User: The target is a STAS domain-containing protein from Leptospira: MNPIQRYERFEIKRNRQSTEVTPLISSFDEVTLDELKSVLALLFYQSNLHVKINLHEIKVLPLPAAMKLISFAFDLRLKNRTLVISGASVSLKKLIQFYRMDKVILVLS

The starting nanobody is: QLQLVESGGGLVQAGGSMRLSCAASRNVRYYEMGWHRQAPGKQRELVAKIEFFTTSYADSVKGRFTISRDNTKNTVYLQMNSLKVEDTAVYYCAADDFETEETYWGQGTQVTVSS

Modelled complex:
Amino acid sequence: MNPIQRYERFEIKRNRQSTEVTPLISSFDEVTLDELKSVLALLFYQSNLHVKINLHEIKVLPLPAAMKLISFAFDLRLKNRTLVISGASVSLKKLIQFYRMDKVILVLS
Amino acid sequence: QLQLVESGGGLVQAGGSMRLSCAASRNVRYYEMGWHRQAPGKQRELVAKIEFFTTSYADSVKGRFTISRDNTKNTVYLQMNSLKVEDTAVYYCAADDFETEETYWGQGTQVTVSS
């Protein structure tokens, strides 16, 4: 297991088949969304692994964040990689379904 | 603890077709499934992979082999067409768990392609 990388608002853990990103905050303000974009770009270009995002701390997923995750999922699919969501609460899973994110992102139970 | 059992191997003439099956002991929806093969004296190599959204293939089998899955039967298939003597190997099913990052292997099934 690689050492855990850490950005200010995200924890990064590299596993054998995926890189896991965990937001350490409960919602995405403008600064957090900018940092998310940087983290996702890093994971896209520095690895061929799948990407798992653990949303266990997230209570609110605003539309700009949802759209970024959807766009990223499409980018990964061009490289035979999958975006995986883990740790989402029941209420957040309903929001994910409302945004239709589950059509392009694998949502774990 | 996931168990994988391969079947469908055997002897086939060059140019022929064969379908391998991999039965899983439980639901594999959240797994990346794959087929690997190992010819005598060679290292095991990836042949094909399938996950929820995409499939991929080794260059040596593109256009000839097709991986598919039937989640209602917990089964993954490898359809092998236009078989060559070079495809002779033991074929192994593999499952990579997206949740735990563990890999499970079957015991293998022999495929022998004769000229």
């Amino acid at each position: 297991m690689n050492p855990i990388q850490r950005y200010e608002r995200f924890e990064i853990k590299r596993n054998r088949q995926s890189t896991e990103v965990t937001p350490l905050i409960s919602s995405f303000d403008e600064v957090t969304l900018d940092e998310l974009k940087s983290v996702l770009a890093l994971l896209f270009y520095q690895s061929n692994l799948h990407v798992k995002i653990n949303l266990h701390e997230i209570k609110v997923l605003p539309l700009p964040a949802a759209m970024k995750l959807i766009s990223f999922a499409f980018d990964l699919r061009l490289k035979n990689r999958t975006l995986v969501i883990s740790g989402a609460s029941v209420s957040l899973k309903k929001l994910i379904q409302f945004y239709r994110m589950d059509k392009v992102i694998l949502v774990l139970s | 603890q996931l168990q994988l059992v391969e079947s469908g191997g055997g002897l086939v003439q060059a140019g022929g077709s064969m379908r391998l099956s991999c039965a899983a002991s439980r639901n594999v929806r959240y797994y990346e499934m794959g087929w690997h093969r190992q010819a005598p004296g060679k290292q095991r190599e990836l042949v094909a992979k399938i996950e929820f959204f995409t499939t991929s293939y080794a260059d040596s089998v593109k256009g000839r082999f097709t991986i598919s899955r039937d989640n209602t039967k917990n089964t993954v298939y490898l359809q092998m067409n236009s078989l060559k003597v070079e495809d002779t190997a033991v074929y192994y099913c593999a499952a990579d768990d997206f949740e735990t990052e563990e890999t499970y292997w079957g015991q293998g099934t022999q495929v022998t392609v004769s000229s």

Reply: All structures and binding outcomes here are computed predictions, not assay measurements.

User: Numbering each chain sequentially, binder Y30 in CDR1 rests on target L106 and L108, and D96 in CDR3 hydrogen-bonds to target Q17. How does Y30L/D96T look for binding?

Reply: Poor; predicted binding deteriorates sharply from the start. No reliable pose emerges to show which edit is responsible.

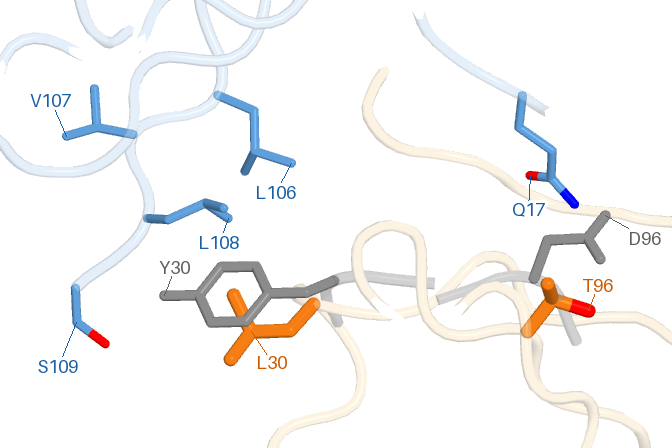
Y30L/D96T near target Q17, L106 and L108, with old side chains gray, new ones orange and target residues blue. In every panel, a dashed line is a polar contact in that particular model; the text follows the consensus of the predictions, so the two can differ.

User: Binder F53 in CDR2 lies against target R77, T82 and K103 through L106, while D97 in CDR3 grazes target Q17. Does F53W/D97P strengthen binding?

Reply: No, predicted binding gets weaker. The pose is uncertain; proline may constrain CDR3 awkwardly, but its effect isn't isolated.

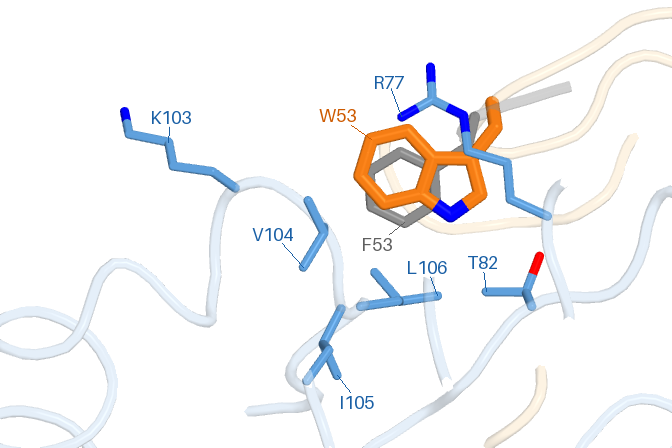
F53W beside target R77, T82 and K103 through L106.

User: Back at the binder positions touching target L106, L108 and Q17, tell me whether Y30T/D96E binds better or worse than the running best.

Reply: Neither; computed binding looks about equal, so the start stays. T30 keeps only target L108, and E96 trades target Q17 for a salt bridge with R16. Gains and losses may cancel.

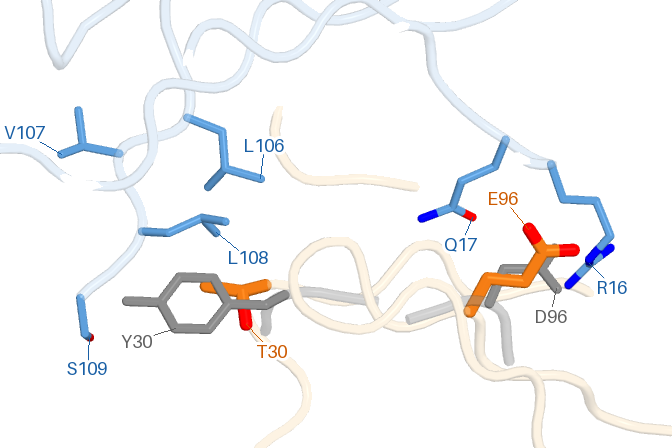
Y30T/D96E with target R16, Q17, L106 and L108.

User: Binder E101 in CDR3 touches target N15, hydrogen-bonds to Q17 and S18, and forms a salt bridge with K52. Is E101K likely to reinforce the interaction?

Reply: No, it is predicted to undermine it severely. The candidate has no dependable pose, plausibly because lysine puts a positive charge beside target K52.

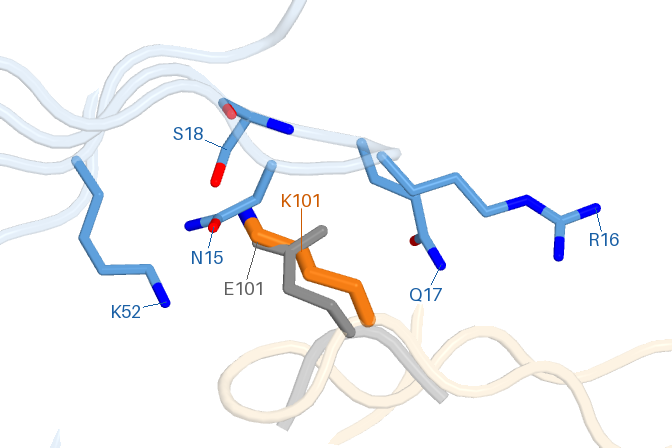
E101K overlaid on the earlier design's pose, near target N15, Q17, S18 and K52.

User: Consider E51D in CDR2, where the binder's glutamate hydrogen-bonds to target T82. Does it raise, lower or preserve binding?

Reply: It raises predicted binding greatly and enters the running best. D51 keeps that bond, and binder F98 gains target Q17 and L108, although binder F52 and E101 each lose a contact. The shorter acid may let the loops seat better.

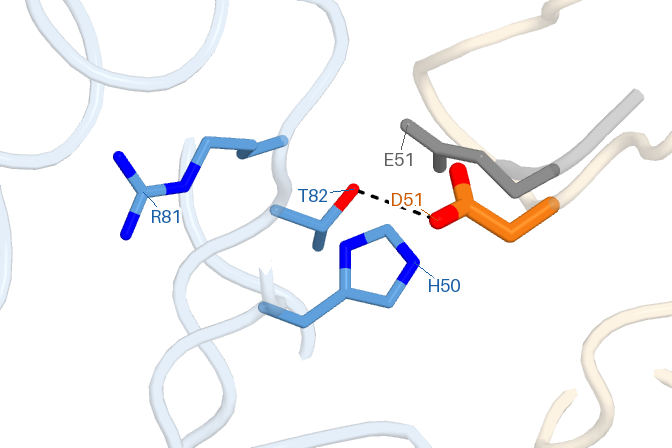
E51D beside target H50, R81 and T82.

User: Binder F53 still covers target R77 and K103 through L106, and binder D97 brushes target Q17. True or false: F53W/D97S makes a weaker binder.

Reply: False; modelled binding barely shifts, and neither edit is kept. W53 contacts target R77, K103 and V104 and bonds to the V104 backbone, perhaps offsetting the loss of I105 and L106. The S97 backbone bonds to target Q17.

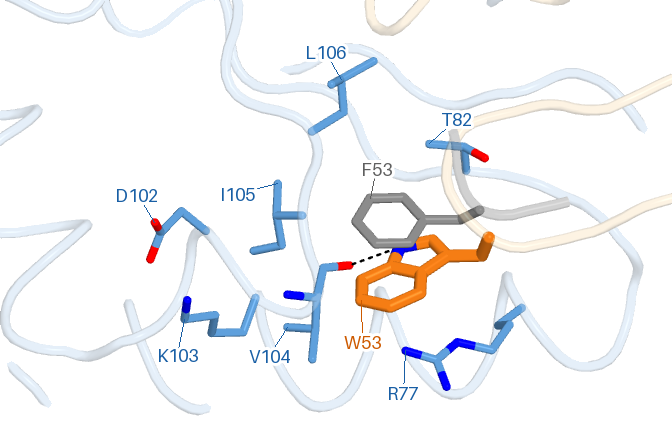
F53W against target R77 and D102 through L106.

User: With F53 on that patch and binder E101 engaging target N15, S18 and K52, how does F53E/E101D look?

Reply: Poor; predicted binding falls steeply. E53 retains only target R77, forming a salt bridge, and D101 switches to target R16. Lost aromatic packing and shorter reach at 101 could both contribute.

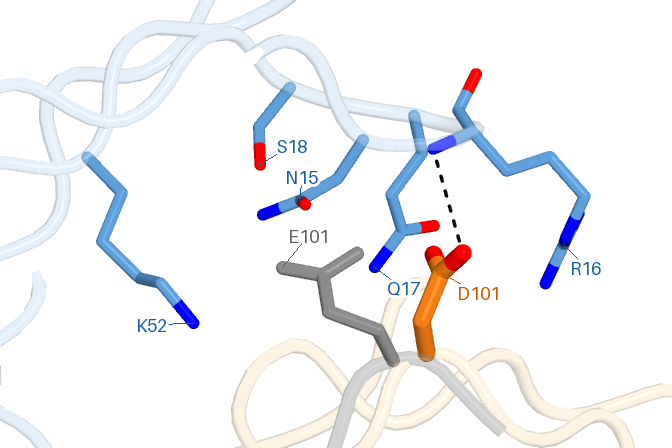
E101D among target N15, R16, S18 and K52.

User: In CDR3, binder F98 nestles among target Q17, H50, V84, L106 and L108, its backbone bonding to K52. Binder E99 also touches L108. Does F98R/E99D strengthen binding?

Reply: No, predicted binding gets much weaker, with no trustworthy pose. Arginine probably suits that largely hydrophobic site badly, though the pair doesn't separate the edits.

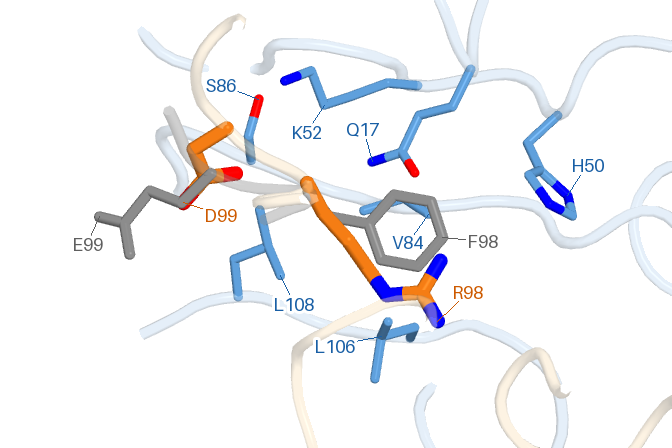
F98R/E99D overlaid on the earlier design's pose, with target H50, K52, V84, L106 and L108.

User: Binder Y30 leans on target L106 and L108, and binder E99 on L108. Tell me whether Y30N/E99D binds better or worse than the running best.

Reply: Better, by prediction, and both edits carry forward. N30 and D99 each touch target L108, and D99 adds a backbone hydrogen bond to target K52. That may steady CDR3, but neither edit can be credited alone.

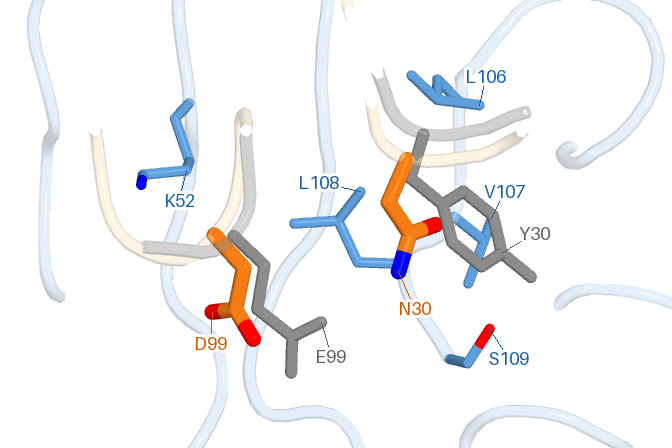
Y30N/E99D near target K52, L106 and L108.

User: Is the interaction likely to be reinforced by F53E alone, replacing the ring that covers target R77 and K103 through L106?

Reply: No, it is expected to be badly undermined. E53 only skims target R77 and K103. Binder F52 picks up target K103 through I105, apparently without compensating, which suggests this patch needs a large nonpolar face at 53.

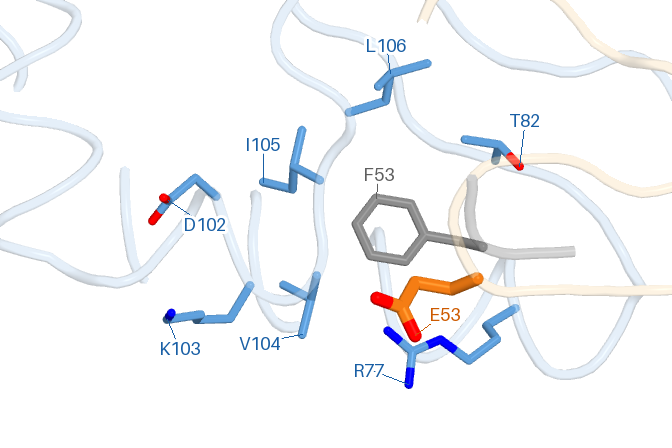
F53E beside target R77 and K103 through L106.

User: Consider M33V/T54N. Binder M33 in CDR1 has no lasting target contact, while T54 in CDR2 touches target N80 and R81 and hydrogen-bonds to T82. Does the pair raise, lower or preserve binding?

Reply: It raises computed binding, giving a new running best. N54 keeps target N80 and T82 and hydrogen-bonds to the R81 backbone. That bond may explain the gain, though V33, still without steady contact, could act indirectly.

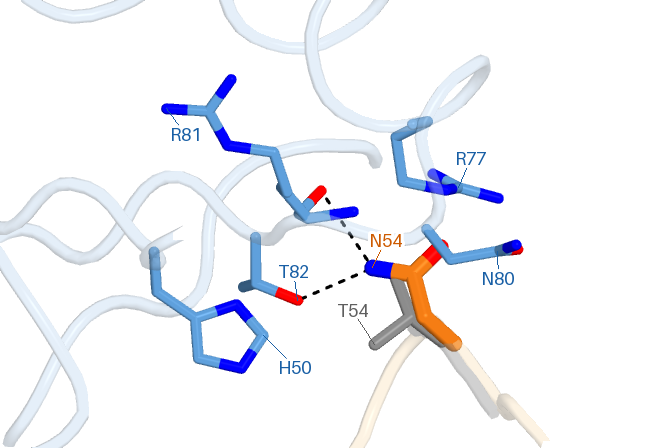
T54N with target N80, R81 and T82.

User: True or false: F98N, replacing the binder ring among target H50, V84, L106 and L108, weakens binding.

Reply: True, predicted binding becomes far weaker. No convincing pose remains; a small polar amide presumably cannot replace the ring's hydrophobic packing.

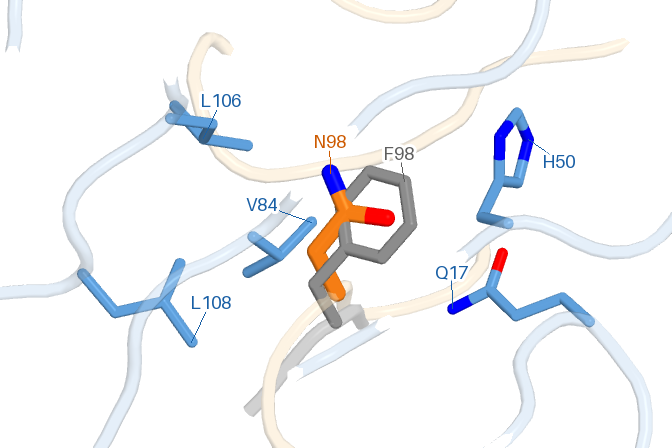
F98N overlaid on the earlier design's pose, among target H50, V84, L106 and L108.

User: Binder F53 spans target R77 and K103 through L106, and S56 in CDR2 just reaches target N80. How does F53I/S56R look?

Reply: Poor; modelled binding deteriorates. R56 settles against target N80, but I53 holds only target R77 and V104. The smaller, branched side chain may cover too little, though R56 could also matter.

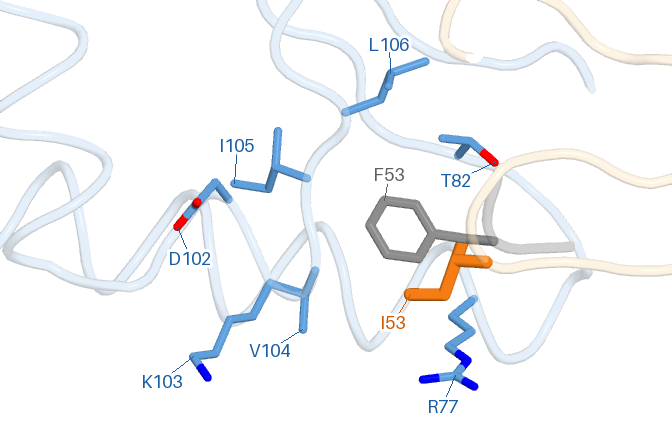
F53I near target R77 and K103 through L106.

User: Does F98H strengthen binding, putting a different ring against target Q17, H50, V84, L106 and L108?

Reply: No, predicted binding gets much weaker. H98 keeps only target L106 and the backbone bond to K52. Histidine is probably too small and polar here.

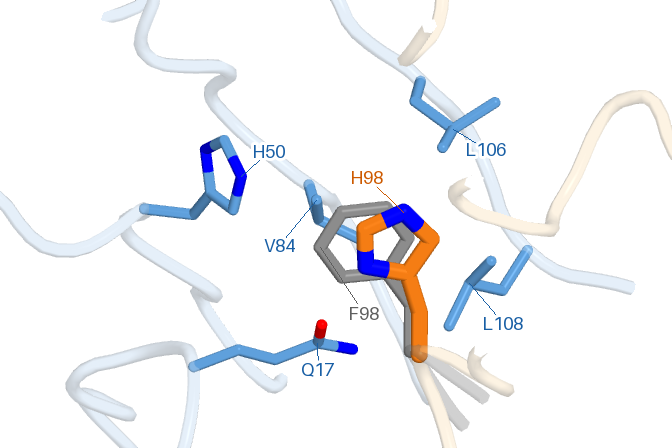
F98H among target Q17, H50, V84, L106 and L108.

User: Binder F52 in CDR2 now touches target L106, and binder D96 touches target Q17 and forms a salt bridge with R16. Tell me whether F52L/D96T binds better or worse than the running best.

Reply: Neither; predicted binding looks about equal, and the edits are dropped. L52 keeps target L106 and T96 keeps target Q17, so the salt bridge seems dispensable in this combination.

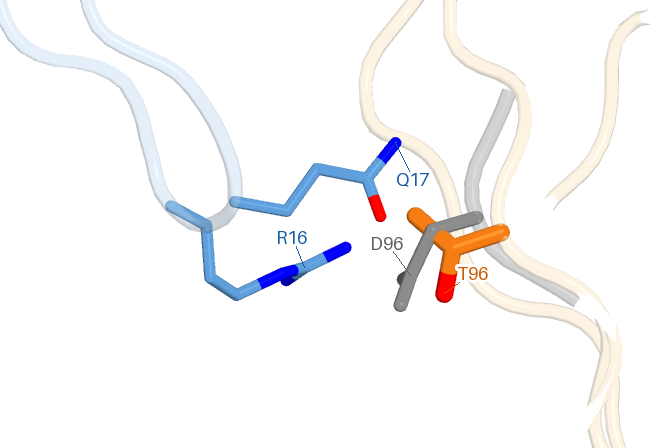
D96T beside target R16 and Q17.

User: Binder F52 sits on target L106, and the backbone of binder D97 bonds to target Q17. Is F52W/D97T likely to reinforce the interaction?

Reply: No, it is predicted to undermine it heavily. W52 keeps target L106, but T97 hardly reaches target Q17, and binder D99 loses target K52 and L108. Either added bulk at 52 or branching at 97 might displace CDR3.

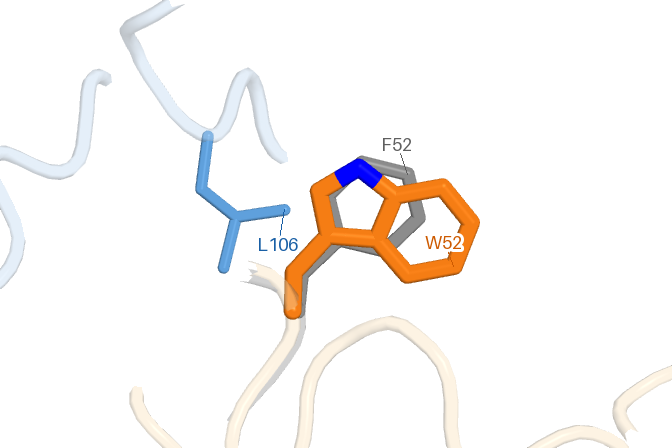
F52W beside target L106.

User: Which candidate is best overall?

Reply: The one carrying Y30N/M33V/E51D/T54N/E99D, with a confidently modelled interface and far better predicted binding than the start: QLQLVESGGGLVQAGGSMRLSCAASRNVRNYEVGWHRQAPGKQRELVAKIDFFNTSYADSVKGRFTISRDNTKNTVYLQMNSLKVEDTAVYYCAADDFDTEETYWGQGTQVTVSS

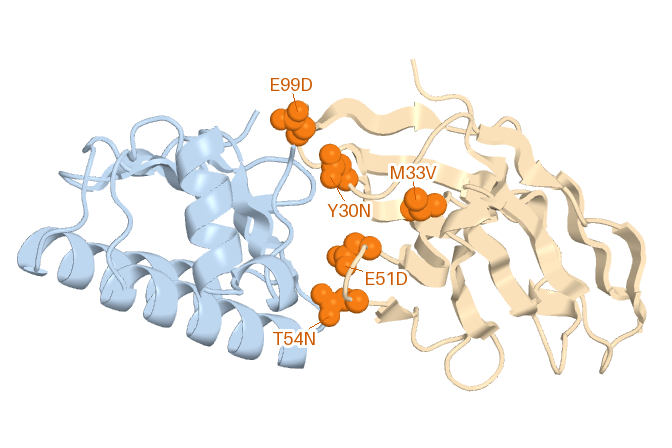
The final complex, with the target pale blue, the binder pale orange and side chains that differ from the start as orange spheres.

User: What does this target want from a binder?

Reply: The predictions favor two aromatic anchors: binder F98 against target H50, V84, L106 and L108, and binder F53 across target R77 and K103 through L106. They also favor glutamate at binder 101, reaching target K52, and the short polar D51 and N54 around target T82. Binder N30 and D99, favored as a pair, meet target L108, while position 96 appears more tolerant.

They argue against polar or charged replacements at binder 98, an acid at 53 and lysine at 101. Isoleucine at 53, aspartate at 101, tryptophan at 52 and proline or threonine at 97 also look risky, though each appears only alongside another edit.